# Side-chain replacements in a minibinder against a DUF5615 protein

The site on this bacterial DUF5615 domain-containing protein poses a mixed chemical problem. A strand offers backbone hydrogen bonds, while around it hydrophobic side chains lie among serines and charged groups. A binder must cover the greasy surface without stranding polar atoms away from water.

Target sequence: MKILIDMNLSPDWVAVFGRYNITAVHWSTVGDTREKDSVIMEWARTNGYIVFTHDLDFGSLLAATGANTPSVIQVRTQDILPSSIENIVISALNQFESSLFSGALLTVDKAQSRVRILPIKRG

Starting minibinder, 66 residues: QRKVYTKRFKKDKKLYNIVTAVATEFARKHGVDVEIELIGDNFELNVFSYDEEELKLFERILKSAL

Predicted starting complex, target first:
Amino acid sequence: MKILIDMNLSPDWVAVFGRYNITAVHWSTVGDTREKDSVIMEWARTNGYIVFTHDLDFGSLLAATGANTPSVIQVRTQDILPSSIENIVISALNQFESSLFSGALLTVDKAQSRVRILPIKRG
Amino acid sequence: QRKVYTKRFKKDKKLYNIVTAVATEFARKHGVDVEIELIGDNFELNVFSYDEEELKLFERILKSAL
Repeated sequence: MKILIDMNLSPDWVAVFGRYNITAVHWSTVGDTREKDSVIMEWARTNGYIVFTHDLDFGSLLAATGANTPSVIQVRTQDILPSSIENIVISALNQFESSLFSGALLTVDKAQSRVRILPIKRG
Repeated sequence: QRKVYTKRFKKDKKLYNIVTAVATEFARKHGVDVEIELIGDNFELNVFSYDEEELKLFERILKSAL
């Protein structure tokens, strides 16, 4: 499992994921910090990364394109500091691991986590 | 109107893997929407379609895989 951390989440997540033997990189070490979401998403798809983000735009791109990959982990909690949400993020990854491998949009919330299997049907 | 097939399963890793494999393959071939939620000690599968016959087909395929 390889995770690409979007600009809207802390680079500290790299070390957090590393403690669970999960490879992660923060976009700030990969490309232009002002890069478009569509370019970041294509990079993730091509290189076999799951996108980890607080942004709704990656989910919207999945829905608009009907794509099967990359999988996206969308954090929807109010507090996004690793110290606050590490346990619920790691728990959700473990529970939905097979879906994330096959193509899914995982939404992580303090109340519950939800997966939408890709492709997302445009309404 | 969108119709829904809903089923709850006890949380079990092997069962989750079977259900999601069937649902993923079906969604890619038939264009249905699939959502799965963790609810307490269960997971809930929801499959959405405008075509009730697609949902009946899905139910038959899922049952044969379980």

All structures and binding outcomes here are computed, not measured. Each mutant is built on the best design so far, the reference, and compared with it.

## 1. Y to I at position 16, L to W at position 38

In the binder's first helix, Y16 rests against target F96 and hydrogen-bonds to S99. In its second strand, L38 contacts target Q95 and F96 and pairs backbones with S113. With both replacements, affinity will probably fall sharply.

I16 only grazes Q95, while W38 keeps leucine's partners. The lost tyrosine contacts are the likelier cause, though neither replacement is isolated.

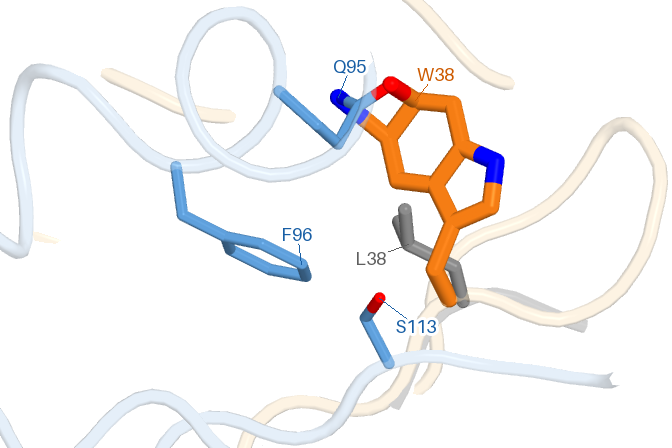
L to W at position 38, with the old side chain gray, the new one orange, and target Q95, F96 and S113 blue. These views use one predicted model apiece and draw its polar contacts as dashes; only those that persist from model to model count as bonds in the text.

## 2. V to L at position 32

Binder loop residue V32 has no lasting contact with the target. The replacement increases predicted affinity, and this mutant becomes the reference.

L32 brushes target K121. Elsewhere, binder R28 gains a hydrogen bond to the target's G103 backbone, and binder I36 meets F96. The longer side chain may help by settling its neighbours.

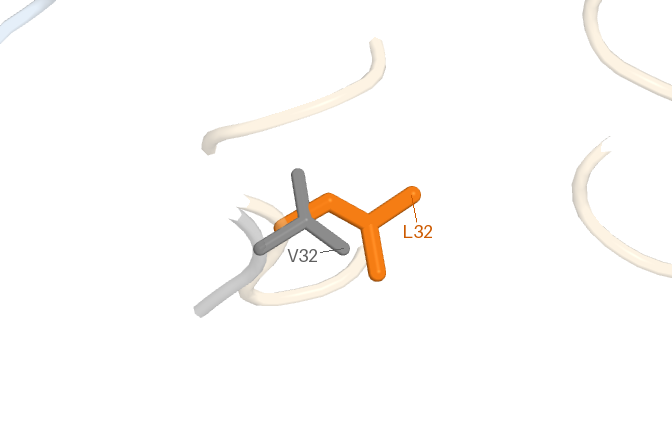
V to L at position 32, with no target residue near enough to draw.

## 3. D to N at position 33

D33, in the binder's second strand, lies against target K121 and hydrogen-bonds to its backbone. With asparagine in place, the binder is expected to bind better, and N33 is carried forward.

Both interactions persist. Binder R28 now touches target P119, while its G103 bond and the I36 contact with F96 disappear. These shifts do not clearly explain the gain.

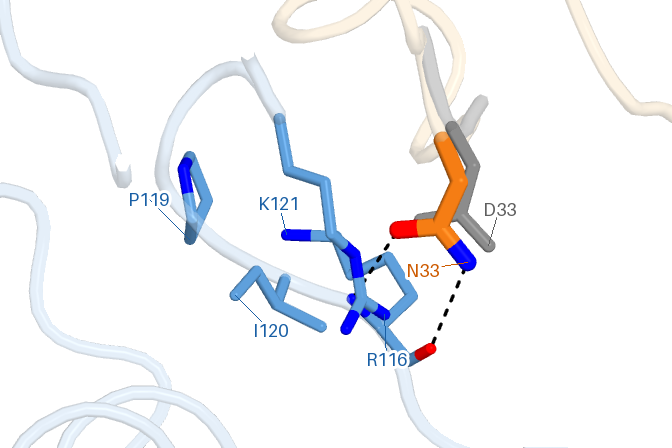
D to N at position 33, beside target R116, P119, I120 and K121.

## 4. L to S at position 38

Binder L38 sits against target Q95 and F96. With serine there, affinity will probably decrease, so the reference stands.

S38 keeps the F96 contact and S113 pairing, and hydrogen-bonds to Q95. In this background, that bond may not repay the lost nonpolar surface.

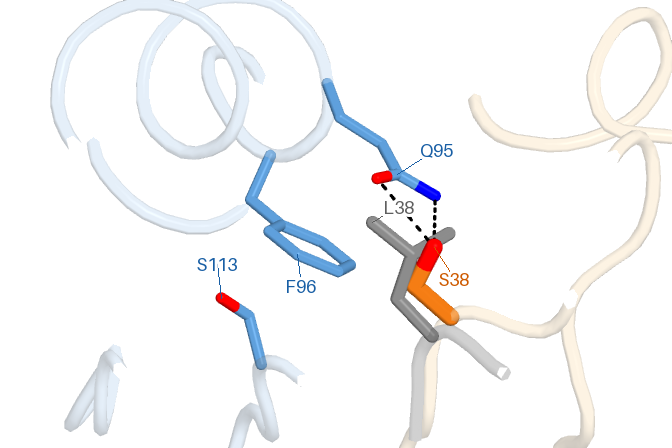
L to S at position 38, near target Q95, F96 and S113.

## 5. N to D at position 17

N17, in the binder's first helix, hydrogen-bonds to target S98. The change leaves predicted affinity about the same and is not kept.

D17 also bonds to S98, suggesting that an amide and a carboxylate serve similarly here.

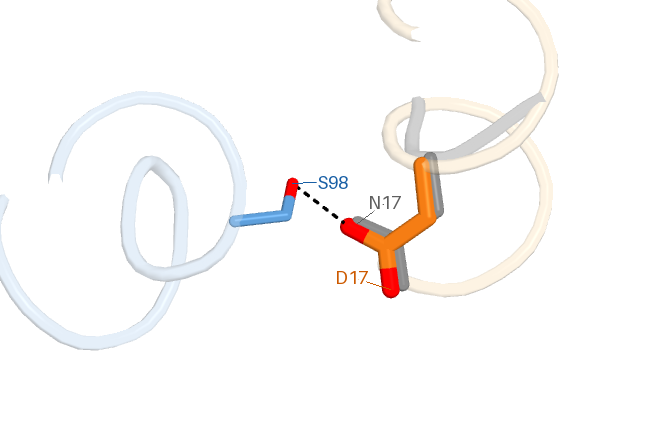
N to D at position 17, beside target S98.

## 6. K to R at position 13, L to Y at position 38

Binder K13, in the first helix, forms a salt bridge with target E97, and binder L38 touches Q95 and F96. This mutant is expected to bind worse and is set aside.

R13 finds no stable partner. Y38 keeps leucine's packing and hydrogen-bonds to target Q95 and Q112, but loses the S113 pairing. Either the broken bridge or the disturbed strand could be responsible.

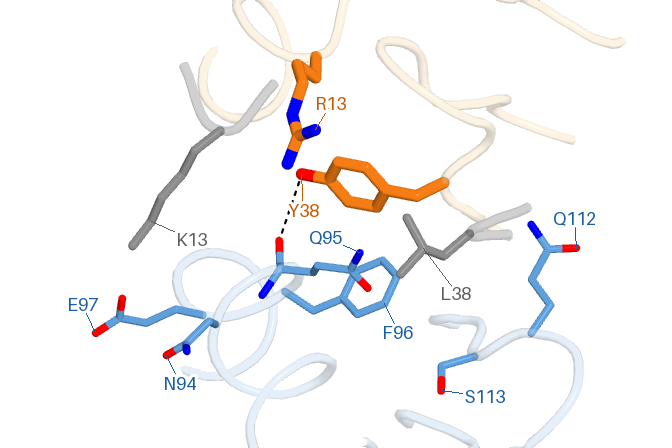
L to Y at position 38 and K to R at position 13, with target Q95, F96, E97, Q112 and S113.

## 7. R to H at position 28, I to V at position 39

From the binder's first helix, R28 hydrogen-bonds to the backbones of target S102 and L118 and touches P119. Binder strand residue I39 skims Q112. After both replacements, affinity will probably stay put, and the reference is unchanged.

Neither new residue holds a contact, although binder E37 gains a hydrogen bond to Q112. The arginine's interactions may be dispensable, or their loss offset.

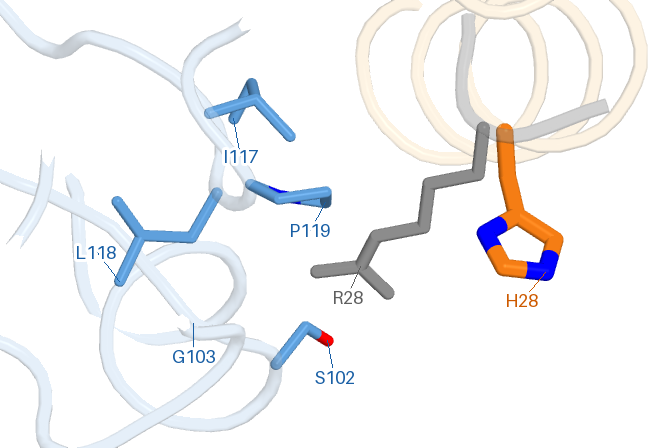
R to H at position 28, near target S102, G103, L118 and P119.

## 8. L to V at position 38

Binder L38 contacts target Q95 and F96 and pairs with S113. Shortening it makes little difference to modelled affinity, so leucine stays.

V38 gives up Q95 but retains the others, suggesting that packing against Q95 is not essential.

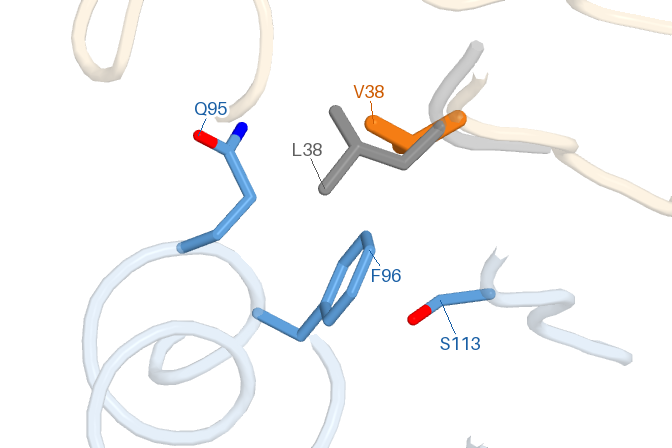
L to V at position 38, with target Q95, F96 and S113.

## 9. R to I at position 2

Binder loop residue R2 hydrogen-bonds to the backbone of target G123. With isoleucine in place, the binder is predicted to bind about as well, and R2 remains.

I2 makes no persistent contact, while binder E37 bonds to target Q112. A bond to the target's presumably mobile chain end may be worth little.

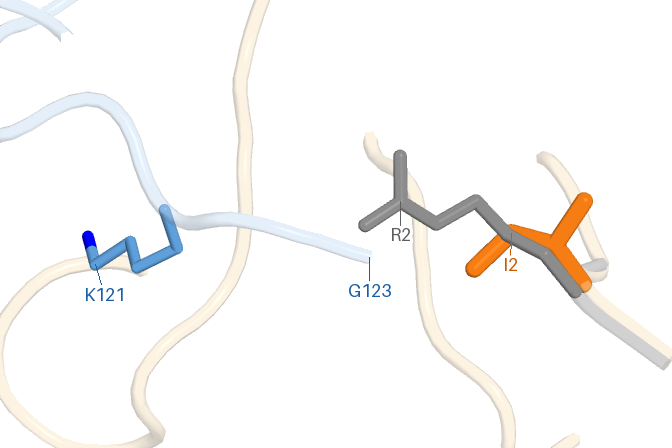
R to I at position 2, near target K121 and G123.

## 10. T to L at position 24

T24, in the binder's first helix, leans on target I117. With leucine there, affinity will probably drop, and the mutant is discarded.

L24 still touches I117, so the contacts offer no clear explanation. The space may simply suit a smaller residue.

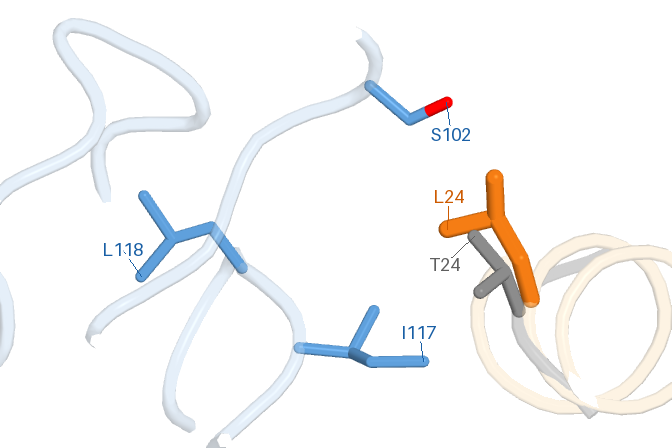
T to L at position 24, beside target S102, I117 and L118.

## 11. T to N at position 20

On the same binder helix, T20 only just reaches target S98 and S99. The replacement raises computed affinity and joins the reference.

N20 hydrogen-bonds to the S98 backbone and to target S99 and S102, and nestles against S99. Its longer amide, both donor and acceptor, seems well matched to this serine cluster.

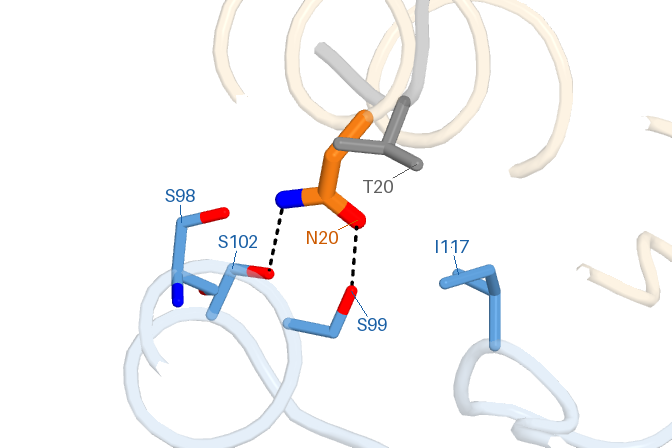
T to N at position 20, among target S98, S99, S102 and I117.

## 12. G to A at position 31

Binder loop residue G31 makes glancing contact with target K121. With alanine in place, expected binding is much the same, and glycine is retained.

A31 is equally peripheral, so its methyl group apparently adds little.

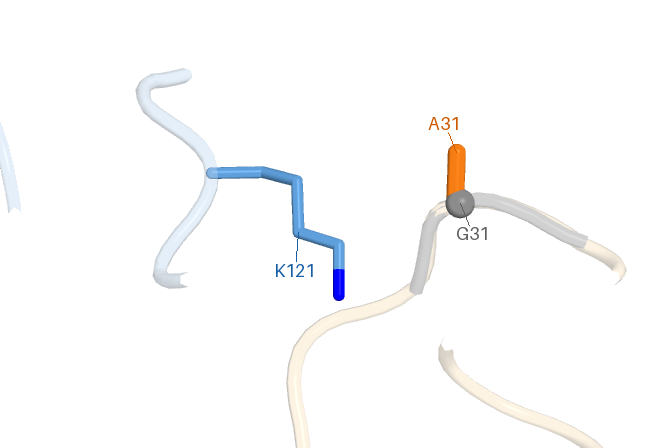
G to A at position 31, near target K121.

## 13. N to D at position 17, L to S at position 38

Binder N17 bonds to target S98, and binder L38 rests on Q95 and F96. With both replaced, affinity will probably increase, and this mutant becomes the reference.

D17 keeps the S98 bond, while S38 keeps F96 and the S113 pairing but leaves Q95. The contacts do not explain the gain. Singly, before N20 was present, D17 was neutral and S38 unfavorable, so their effects may depend on each other or on N20.

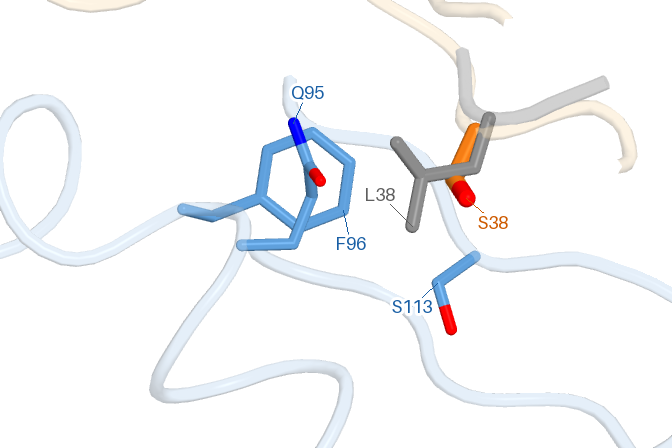
L to S at position 38, beside target Q95, F96 and S113.

## 14. E to Y at position 35, S to Y at position 38

On the binder strand, E35 lies against target R114 and R116, and S38 against F96. The two replacements lower predicted affinity and are dropped.

Y35 keeps both arginine contacts, and Y38 adds a hydrogen bond to target Q95 and broader packing. However, binder K13 loses its E97 bridge and binder N20 its S98 bond. Added bulk may displace the helix, or removing a negative charge beside the arginines may be costly.

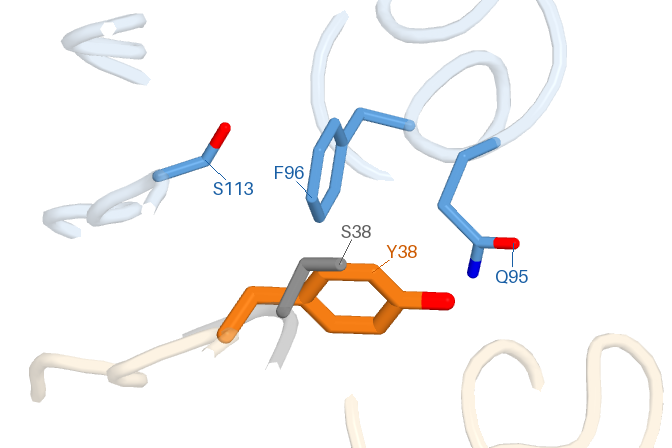
S to Y at position 38, with target Q95, F96 and S113.

## 15. R to Y at position 2, S to L at position 38

Binder R2 bonds to the target's G123 backbone, and binder S38 touches F96. With these replacements, the binder is expected to bind less well, so the reference holds.

Y2 has no regular partner, and L38 regains target Q95 while binder I36 loses F96. Since losing R2 was tolerated earlier, leucine may suit this background less, but tyrosine's own effect is untested.

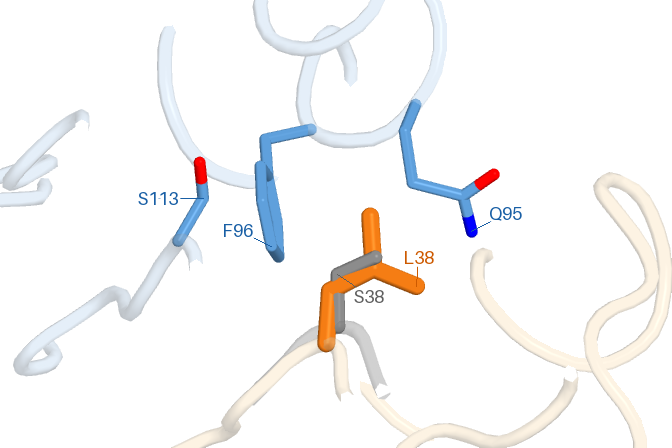
S to L at position 38, near target Q95, F96 and S113.

## 16. Y to E at position 16

Binder Y16 lies against target F96 and hydrogen-bonds to S99. With glutamate there, affinity will probably decrease greatly, and tyrosine stays.

E16 turns to target Q95 instead. Binder K13 loses its E97 bridge, and binder N20 its bonds to S98 and S102. The tyrosine likely both covers F96 and positions the helix for its neighbours.

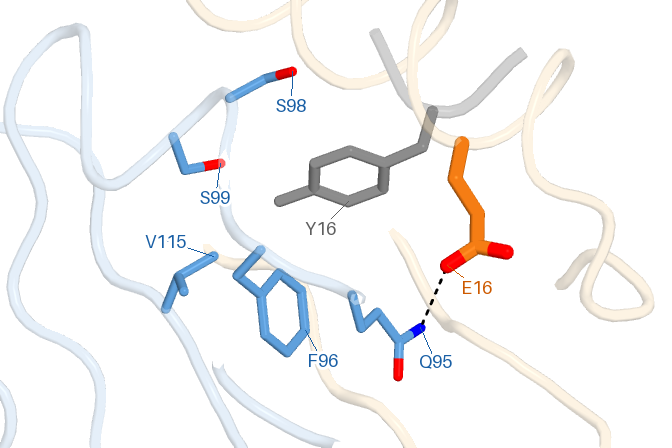
Y to E at position 16, among target Q95, F96, S98, S99 and V115.

## What this target wants from a binder

The best design is mutant 13, predicted to bind far better than the start. It carries N to D at position 17, T to N at position 20, V to L at position 32, D to N at position 33 and L to S at position 38.

Final sequence: QRKVYTKRFKKDKKLYDIVNAVATEFARKHGLNVEIESIGDNFELNVFSYDEEELKLFERILKSAL

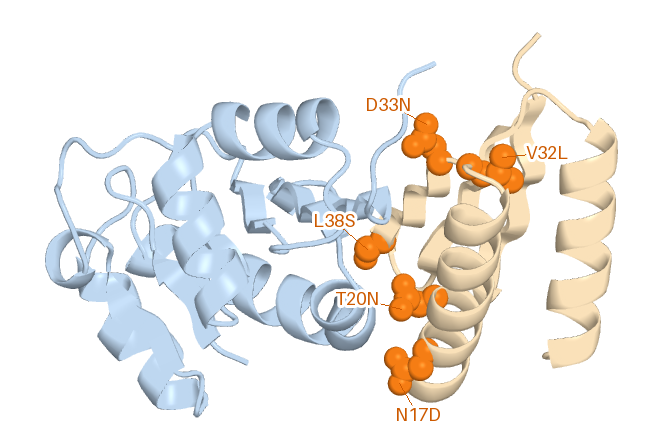
The final complex, with the target pale blue, the binder pale orange, and side chains that differ from the start as orange spheres.

On the binder's helix, the predictions favor tyrosine at position 16 against target F96 and S99, an amide at 20 among the serines, and compact threonine over leucine at 24 beside I117. Either asparagine or aspartate at 17 can bond to S98. The bridge from binder K13 to target E97 disappears in several poorer mutants, though it is never tested alone.

Along the strand, the favored design pairs the backbones of binder V34, I36 and S38 with target I117, V115 and S113, preceded by leucine at 32 and a neutral amide at 33 near K121. Position 38 depends on context: leucine and valine perform alike early on, while serine is favored only alongside D17 and N20. Positions 2, 28, 31 and 39 show some tolerance.

Above all, the predictions argue against giving up Y16. They also disfavor every mutant with an aromatic residue at 38, although each of those carries a second replacement.